Side-chain swaps in a minibinder against an IPExxxVDY family protein

The target is an IPExxxVDY family protein from a Flavobacteriaceae bacterium.

Target sequence: MGQKIYHLEVEEYPVEEYWMAVHSPVEAHQIAFYINQHSSILLKRSQKDLENIRKQGPFQLFEWEDLYTDTKCLLLSNKTIEEKSSPLSKNGTLFELPERNEVSLFTEFKQTDFFIKSTENTLLTTLQNKLRKWPLISMCYRISLEKISSQSNQILE

Starting binder: QMSLAEERRELWRRYDEAFDEWAELRRANSSGGGEYSDEELLERYNKIVEAMKELAALARRRRQ

Backbone model:
Amino acid sequence: MGQKIYHLEVEEYPVEEYWMAVHSPVEAHQIAFYINQHSSILLKRSQKDLENIRKQGPFQLFEWEDLYTDTKCLLLSNKTIEEKSSPLSKNGTLFELPERNEVSLFTEFKQTDFFIKSTENTLLTTLQNKLRKWPLISMCYRISLEKISSQSNQILE
Amino acid sequence: QMSLAEERRELWRRYDEAFDEWAELRRANSSGGGEYSDEELLERYNKIVEAMKELAALARRRRQ
Repeated sequence: MGQKIYHLEVEEYPVEEYWMAVHSPVEAHQIAFYINQHSSILLKRSQKDLENIRKQGPFQLFEWEDLYTDTKCLLLSNKTIEEKSSPLSKNGTLFELPERNEVSLFTEFKQTDFFIKSTENTLLTTLQNKLRKWPLISMCYRISLEKISSQSNQILE
Repeated sequence: QMSLAEERRELWRRYDEAFDEWAELRRANSSGGGEYSDEELLERYNKIVEAMKELAALARRRRQ
């Protein structure tokens, strides 16, 4: 919330949903640890693992919330390995070979490793600046709500 | 013998305890009262990582 808006279209609810993509070969807990060491928030692993819209998963979720300011931050893993057995034959012999496929939480963003969501724009900007200083982050950048909102509503419900 | 649900609950309890302990030590260092070494903080963090690894292994066993 930087500047006051002078026009009085206050019937619209403010957008409290800001997103960024993170590309990195590290594990989700390593990103959470780096954030926890270099910022004022403490991301904690949630018991609620996520599924994508195709019911594939699990995808890891880390959460932080400050009830005093009503500020929230999520770290989402966008990739996981789904292992599944394939039936092989009707010849009276069944061979089950493990099939390992990488799946994405947000199916339209297959190249992204993680997402970070916050209800506070300035917090997300601070985290982006901290992550850019870490050499193990290949890239991080903001994503418009328009591009992600259709799937995010179904996944985070 | 523990069920998978009981084992999952116990692993999450261990994670919660390890996280809260680490967070308390980190908070204490920030306040400047009782300084804890980087090794002590790392030891506590490693407990968190071990609990997360066990939760991941349990999830793989459930997919049979």

All structures and binding effects here are computed predictions, not laboratory measurements.

The first variant is R8→Q + W22→Y, both in the binder's first helix. R8 hydrogen-bonds to the backbone of target Q47, and W22 lies against target F33, N36 and L42. Binding is predicted to improve. Q8 makes no lasting contact, while Y22 keeps F33 and L42 and hydrogen-bonds to target Q37. A ring with a polar tip may suit this partly polar patch, though neither swap is isolated. This variant becomes the template, the best design so far, on which further swaps are made.

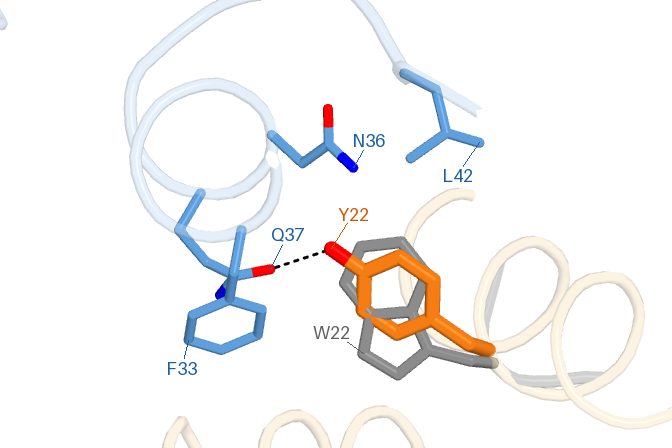
W22→Y beside target F33, N36, Q37 and L42, with the old side chain gray, the new one orange and target residues blue. Each close-up shows one of several predicted models, with close polar atoms joined by dashes; the discussion ignores those that don't recur across predictions.

Next is F19→D + R26→Y, also in the first helix. F19 covers target L42, L43 and K44, while R26 touches L42 and bonds to the backbone of target N36 and I41. Given these swaps, the model expects diminished binding. Y26 retains those contacts. D19 leaves both leucines and forms a salt bridge with K44, while binder D16 loses its own. Giving up nonpolar cover merely to move a salt bridge is the likely cost.

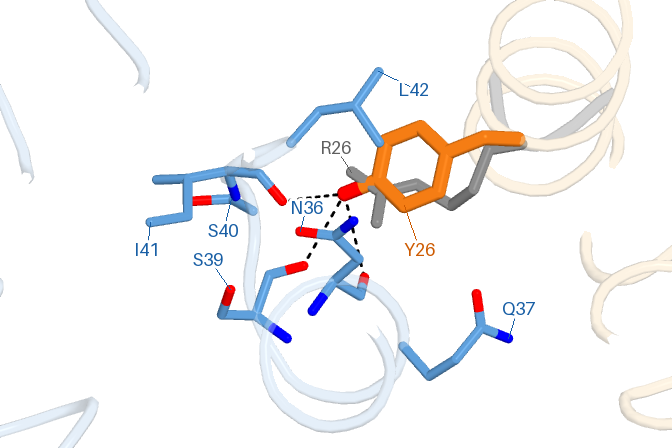
R26→Y with target N36, S39, I41 and L42.

In S30→R + Y45→W, the serine has no steady partner, and the tyrosine, in the second helix, rests on target H29 and F33 and bonds to the H29 backbone. Where these swaps are made, predicted affinity climbs. W45 keeps those contacts and adds target A32, and R30 reaches the backbone of target S39. The broader ring and the longer side chain may each contribute. Both enter the template.

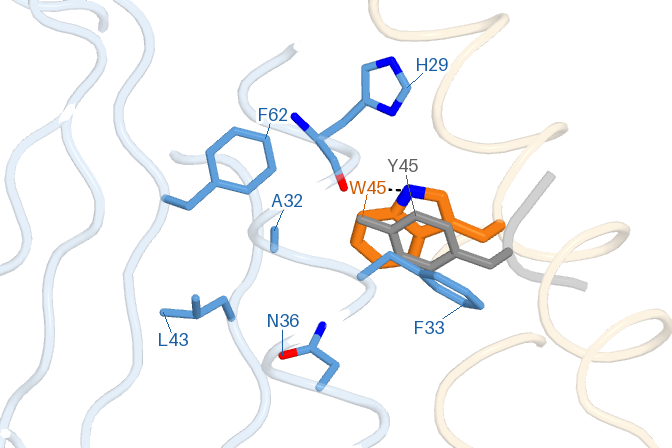
Y45→W with target H29, A32 and F33.

Y15→F + L41→V alters a tyrosine that lies along target K44 and R45, bonding to the R45 backbone, and a second-helix leucine that grazes target F33 and Q37. The predicted outcome is a large loss of affinity. No reliable binding pose emerges, so the cause could be the missing hydroxyl, the shorter valine with its weaker helix preference, or both.

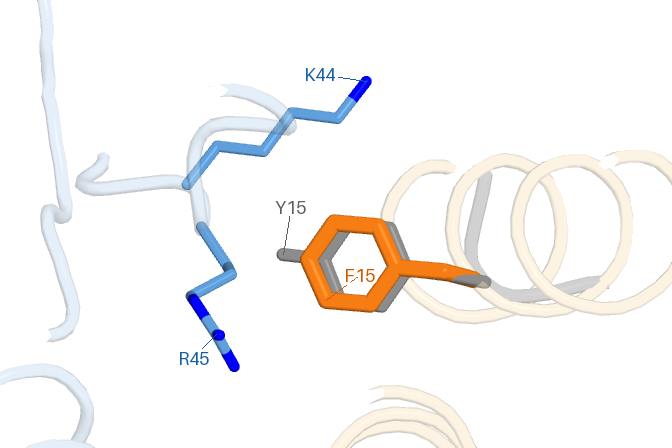
Y15→F overlaid on the template's pose, near target K44 and R45.

Y15→G + W45→I removes the rings that meet target K44 and R45 and target H29, A32 and F33, respectively. Predicted binding deteriorates. The binder sits differently, with G15 just brushing H29 and I45 just brushing F33 and Q37. The two rings probably helped fix its orientation, and glycine can also loosen a helix.

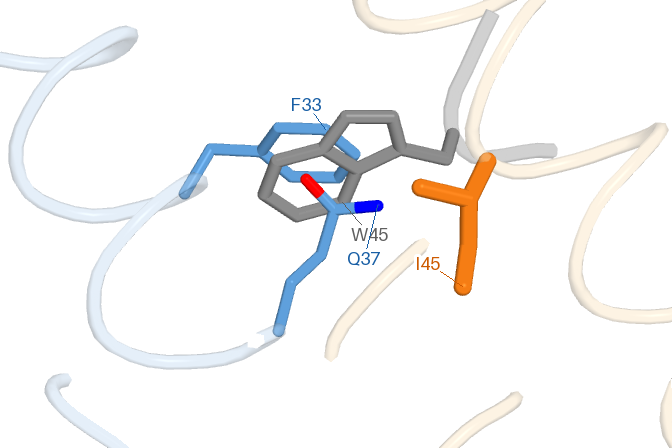
W45→I near target F33 and Q37, with the template overlaid on the variant's pose.

Y15→Q + W45→M puts flexible side chains in place of the same rings, over target K44 and R45 and around target H29. The model expects greatly diminished binding. It finds no dependable pose. Methionine is nonpolar but may be a poor substitute for a flat indole, although Q15 could share the blame.

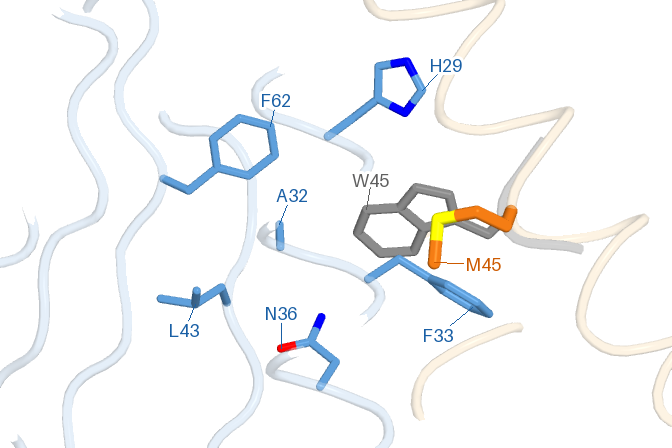
W45→M overlaid on the template's pose, near target H29, A32 and F33.

Y22→I + W45→L changes both rings that flank target F33, including the one bonded to target Q37. Predicted affinity falls steeply. Again the model cannot place the binder with confidence, which suggests that greasy side chains alone are not enough here and that aromatic shape matters.

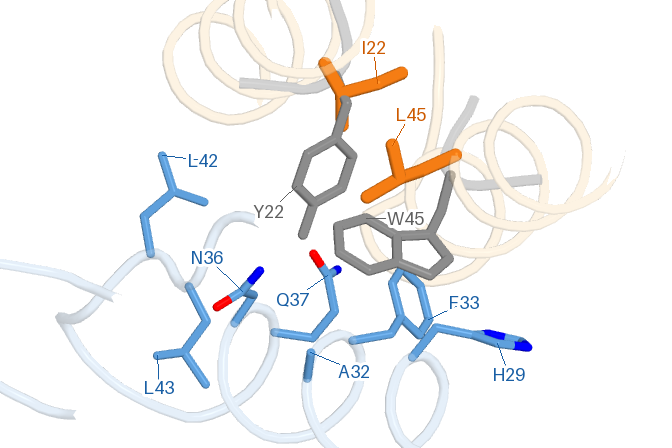
Y22→I + W45→L overlaid on the template's pose, near target H29, F33, Q37 and L42.

Y15→H + M52→L pairs the tyrosine on target K44 and R45 with a second-helix methionine touching target H29, R45 and F62. The predicted outcome is a large gain of affinity. H15 touches only K44, and L52 only R45. The sparser contacts do not explain the gain, though smaller side chains might let the helices settle better around R45. Both swaps join the template.

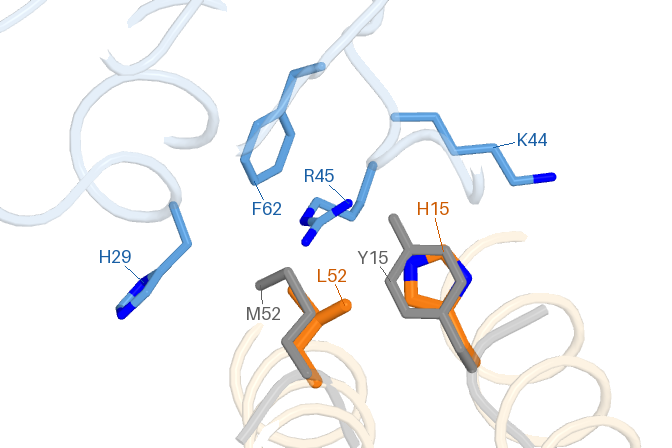
Y15→H + M52→L with target H29, K44, R45 and F62.

H15→Y + R30→E replaces the histidine on target K44 and the arginine that bonds to the target S39 backbone and touches S40. Binding is predicted to deteriorate sharply. E30 has no steady contact, while Y15 regains target R45 and its backbone hydrogen bond. Either that bond is worth less than it looks, or losing the arginine outweighs it.

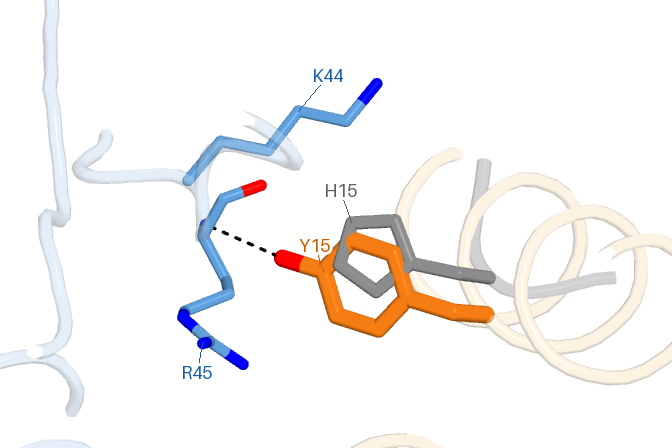
H15→Y with target K44 and R45.

V49→A + K53→R falls in the second helix, where V49 touches target H29 and K53 has no stable partner. The model expects essentially unaltered binding. A49 still reaches H29, R53 stays free, and binder W45 and L52 pick up contacts with target H29 and F62. A small side chain seems sufficient at 49. The template stays as it is.

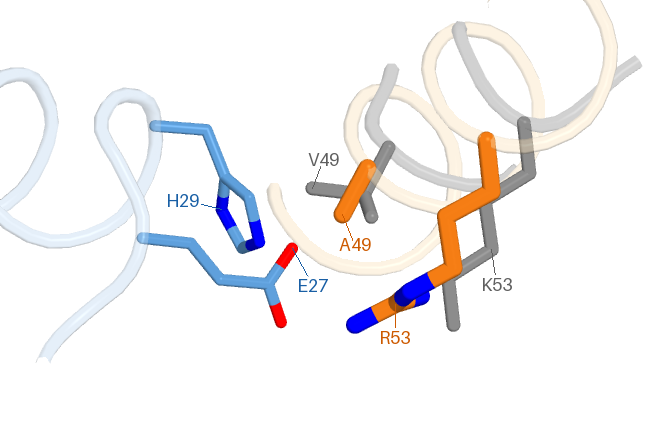
V49→A + K53→R near target E27 and H29.

In W12→I + R26→W, the first-helix tryptophan spans target R45, S46 and Q47, and the arginine touches target L42 and bonds to the backbone of target N36, S40 and I41. Predicted affinity is preserved. I12 holds only Q47, while W26 keeps the N36 bond and lies across all four of the arginine's partners. Either both positions are forgiving or a gain offsets a loss, and neither swap is kept.

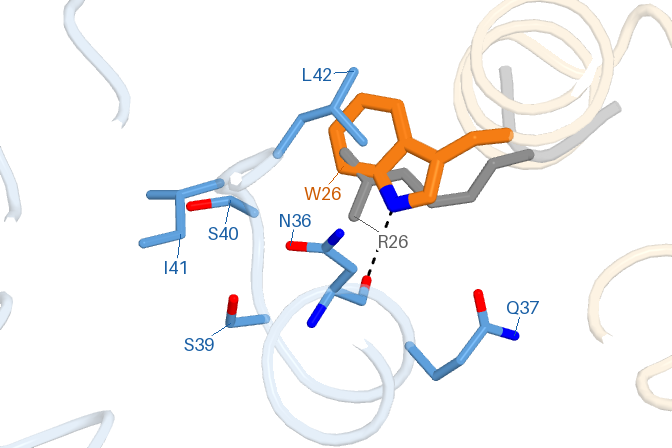
R26→W with target N36, S40, I41 and L42.

R26→K + R30→E changes both arginines bonded to the target backbone between N36 and I41. The prediction is no real change in affinity, so the template stands. K26 bonds to the backbone of N36 and S39 and still touches target L42, while E30 only skims S39 and S40. R30 thus looks dispensable, which points to tyrosine as the problem in H15→Y + R30→E.

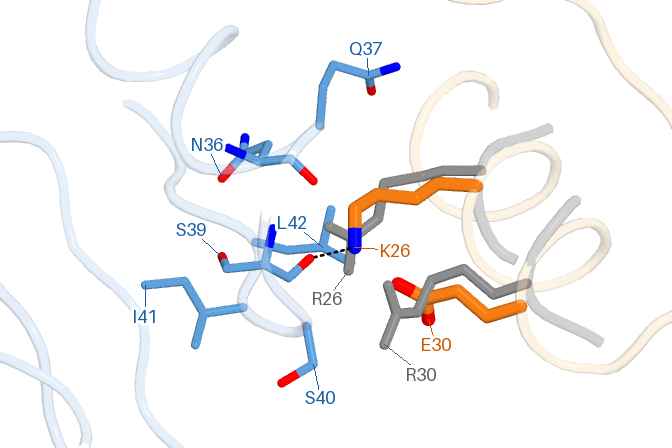
R26→K + R30→E with target N36, S39, S40 and L42.

H15→E + R30→E puts acids in place of the residues touching target K44 and target S39 and S40. Predicted binding remains comparable, and the template is retained. E15 forms a salt bridge with K44, and E30 hardly meets S40. This variant differs from H15→Y + R30→E only at 15, so in this setting glutamate is much preferred to tyrosine, perhaps because it is smaller and complements the lysine.

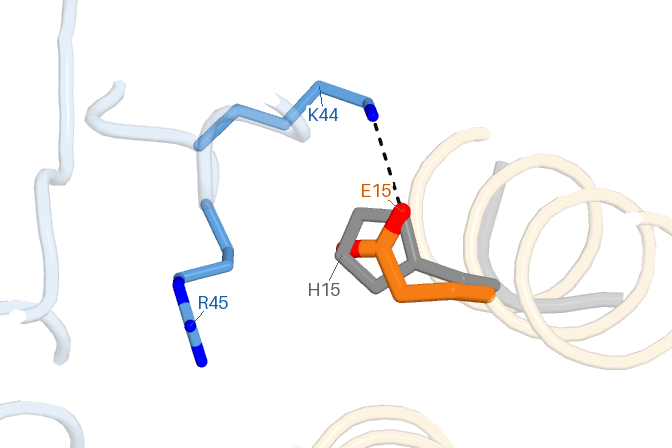
H15→E with target K44 and R45.

W12→F + Y22→F alters the ring on target R45, S46 and Q47 and the ring that touches target F33, N36 and L42 and bonds to Q37. The model expects diminished binding. F12 keeps only Q47, and F22 only F33 and L42. Since I12 shed the same contacts without evident harm, the missing polar group at 22 is the likelier cause, though it is not isolated.

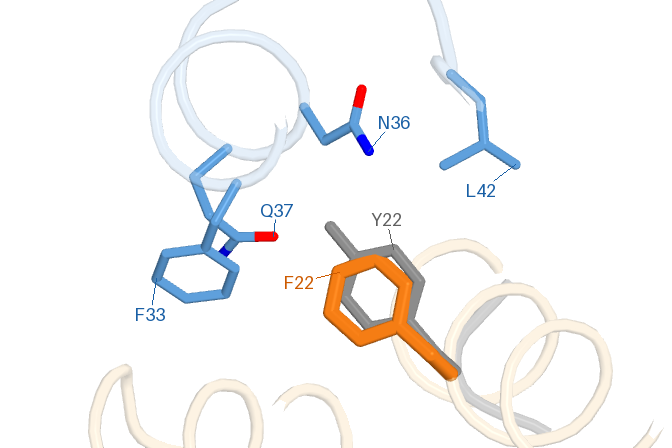
Y22→F with target F33, N36, Q37 and L42.

L42→M + R63→I is in the second helix, where binder L42 touches target F33 and R63 grazes target P58. Predicted affinity holds level. M42 also rests on F33, and I63 only brushes target E83. Either nonpolar side chain appears to serve at 42, and the template is unchanged.

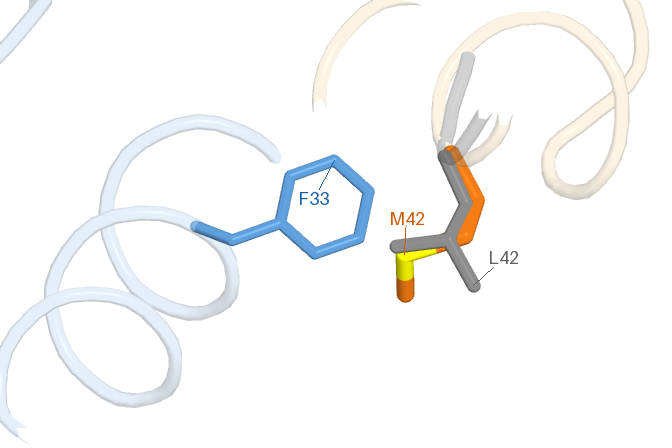
Binder L42→M with target F33.

R26→V + L52→Q replaces the arginine bonded to the backbone of target N36, S40 and I41 and the leucine on target R45. No appreciable change in affinity is predicted, and neither swap is adopted. V26 touches only target L42, and Q52 stays on R45. Binder R30 gains backbone bonds to N36 and S40, plausibly covering for the lost arginine, while binder Y22 shifts its bond from target Q37 to N36.

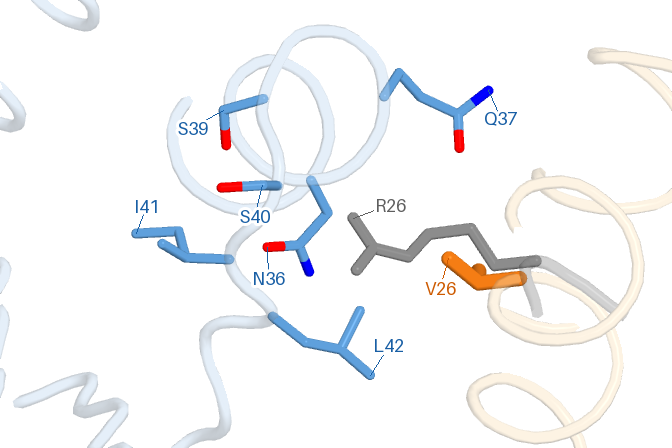
R26→V with target N36, S40, I41 and L42.

L58→V + R62→M changes two second-helix residues with no lasting target contact. Predicted binding stays comparable. The new side chains also make none, which probably explains the indifference, and the template stands.

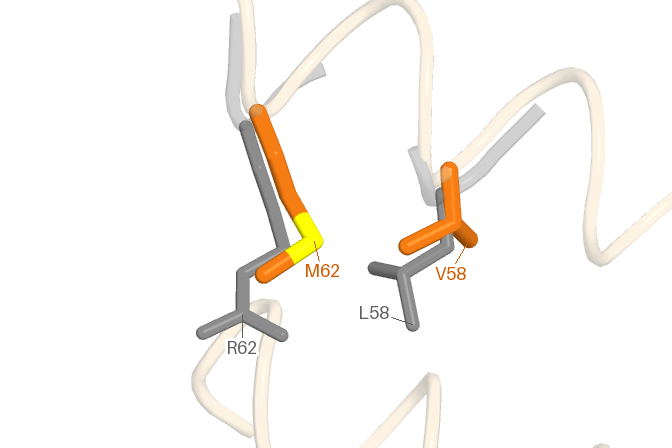
L58→V + R62→M, with no target residue close enough to draw.

In F19→Q + Y22→W, the phenylalanine covers target L42, L43 and K44, and the tyrosine touches target F33, N36 and L42 and bonds to Q37. The model expects much the same binding. Q19 stays on K44 and bonds to the L43 backbone, and binder A23 now touches target L42, perhaps supplying what the D19 variant lacked. W22 keeps the tyrosine's packing without the Q37 bond, so that bond appears nonessential. Binder W45 loses target H29, and the swaps are not kept.

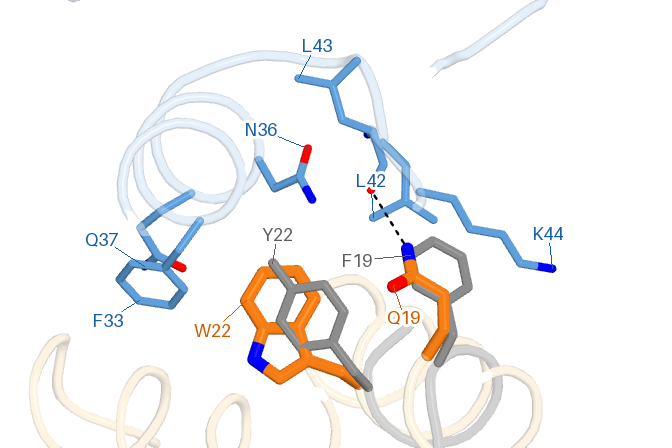
F19→Q + Y22→W with target F33, N36, L42, L43 and K44.

The best design overall carries R8→Q + Y15→H + W22→Y + S30→R + Y45→W + M52→L. It has a confidently modelled interface and is predicted to bind far better than the starting binder.

Final binder: QMSLAEEQRELWRRHDEAFDEYAELRRANRSGGGEYSDEELLERWNKIVEALKELAALARRRRQ

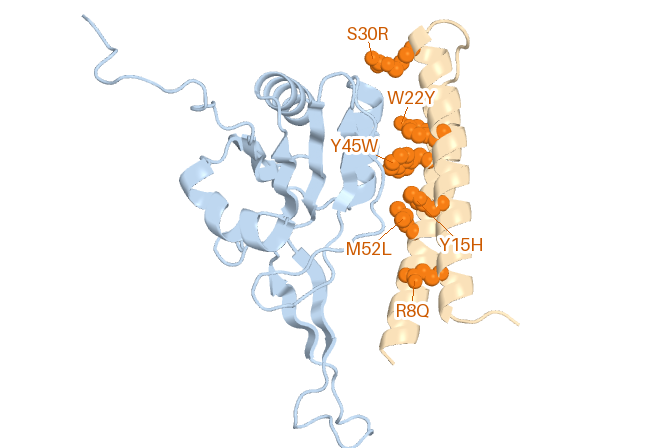
The final complex, with the target pale blue, the binder pale orange and side chains that differ from the start as orange spheres.

The predictions favor two aromatic anchors around target F33: tryptophan at binder 45, also covering target H29 and A32, and tyrosine or tryptophan at binder 22, reaching target N36 and L42. Every variant with a nonaromatic residue at either position is predicted to bind more weakly, though each carries a second swap. Leucine or methionine at binder 42 completes that patch.

Along target L42 to Q47, the predictions favor histidine or glutamate at binder 15 facing K44, leucine or glutamine at 52 against R45, and phenylalanine or glutamine at 19, supported by binder W12 and the D16 salt bridge. Binder 26 and 30 meet the target between N36 and L42, where arginines serve but are replaceable, and a small side chain suffices at 49. The likely things to avoid are tyrosine at 15 alongside L52, aspartate at 19, phenylalanine at 22, and aliphatic replacements for either anchor.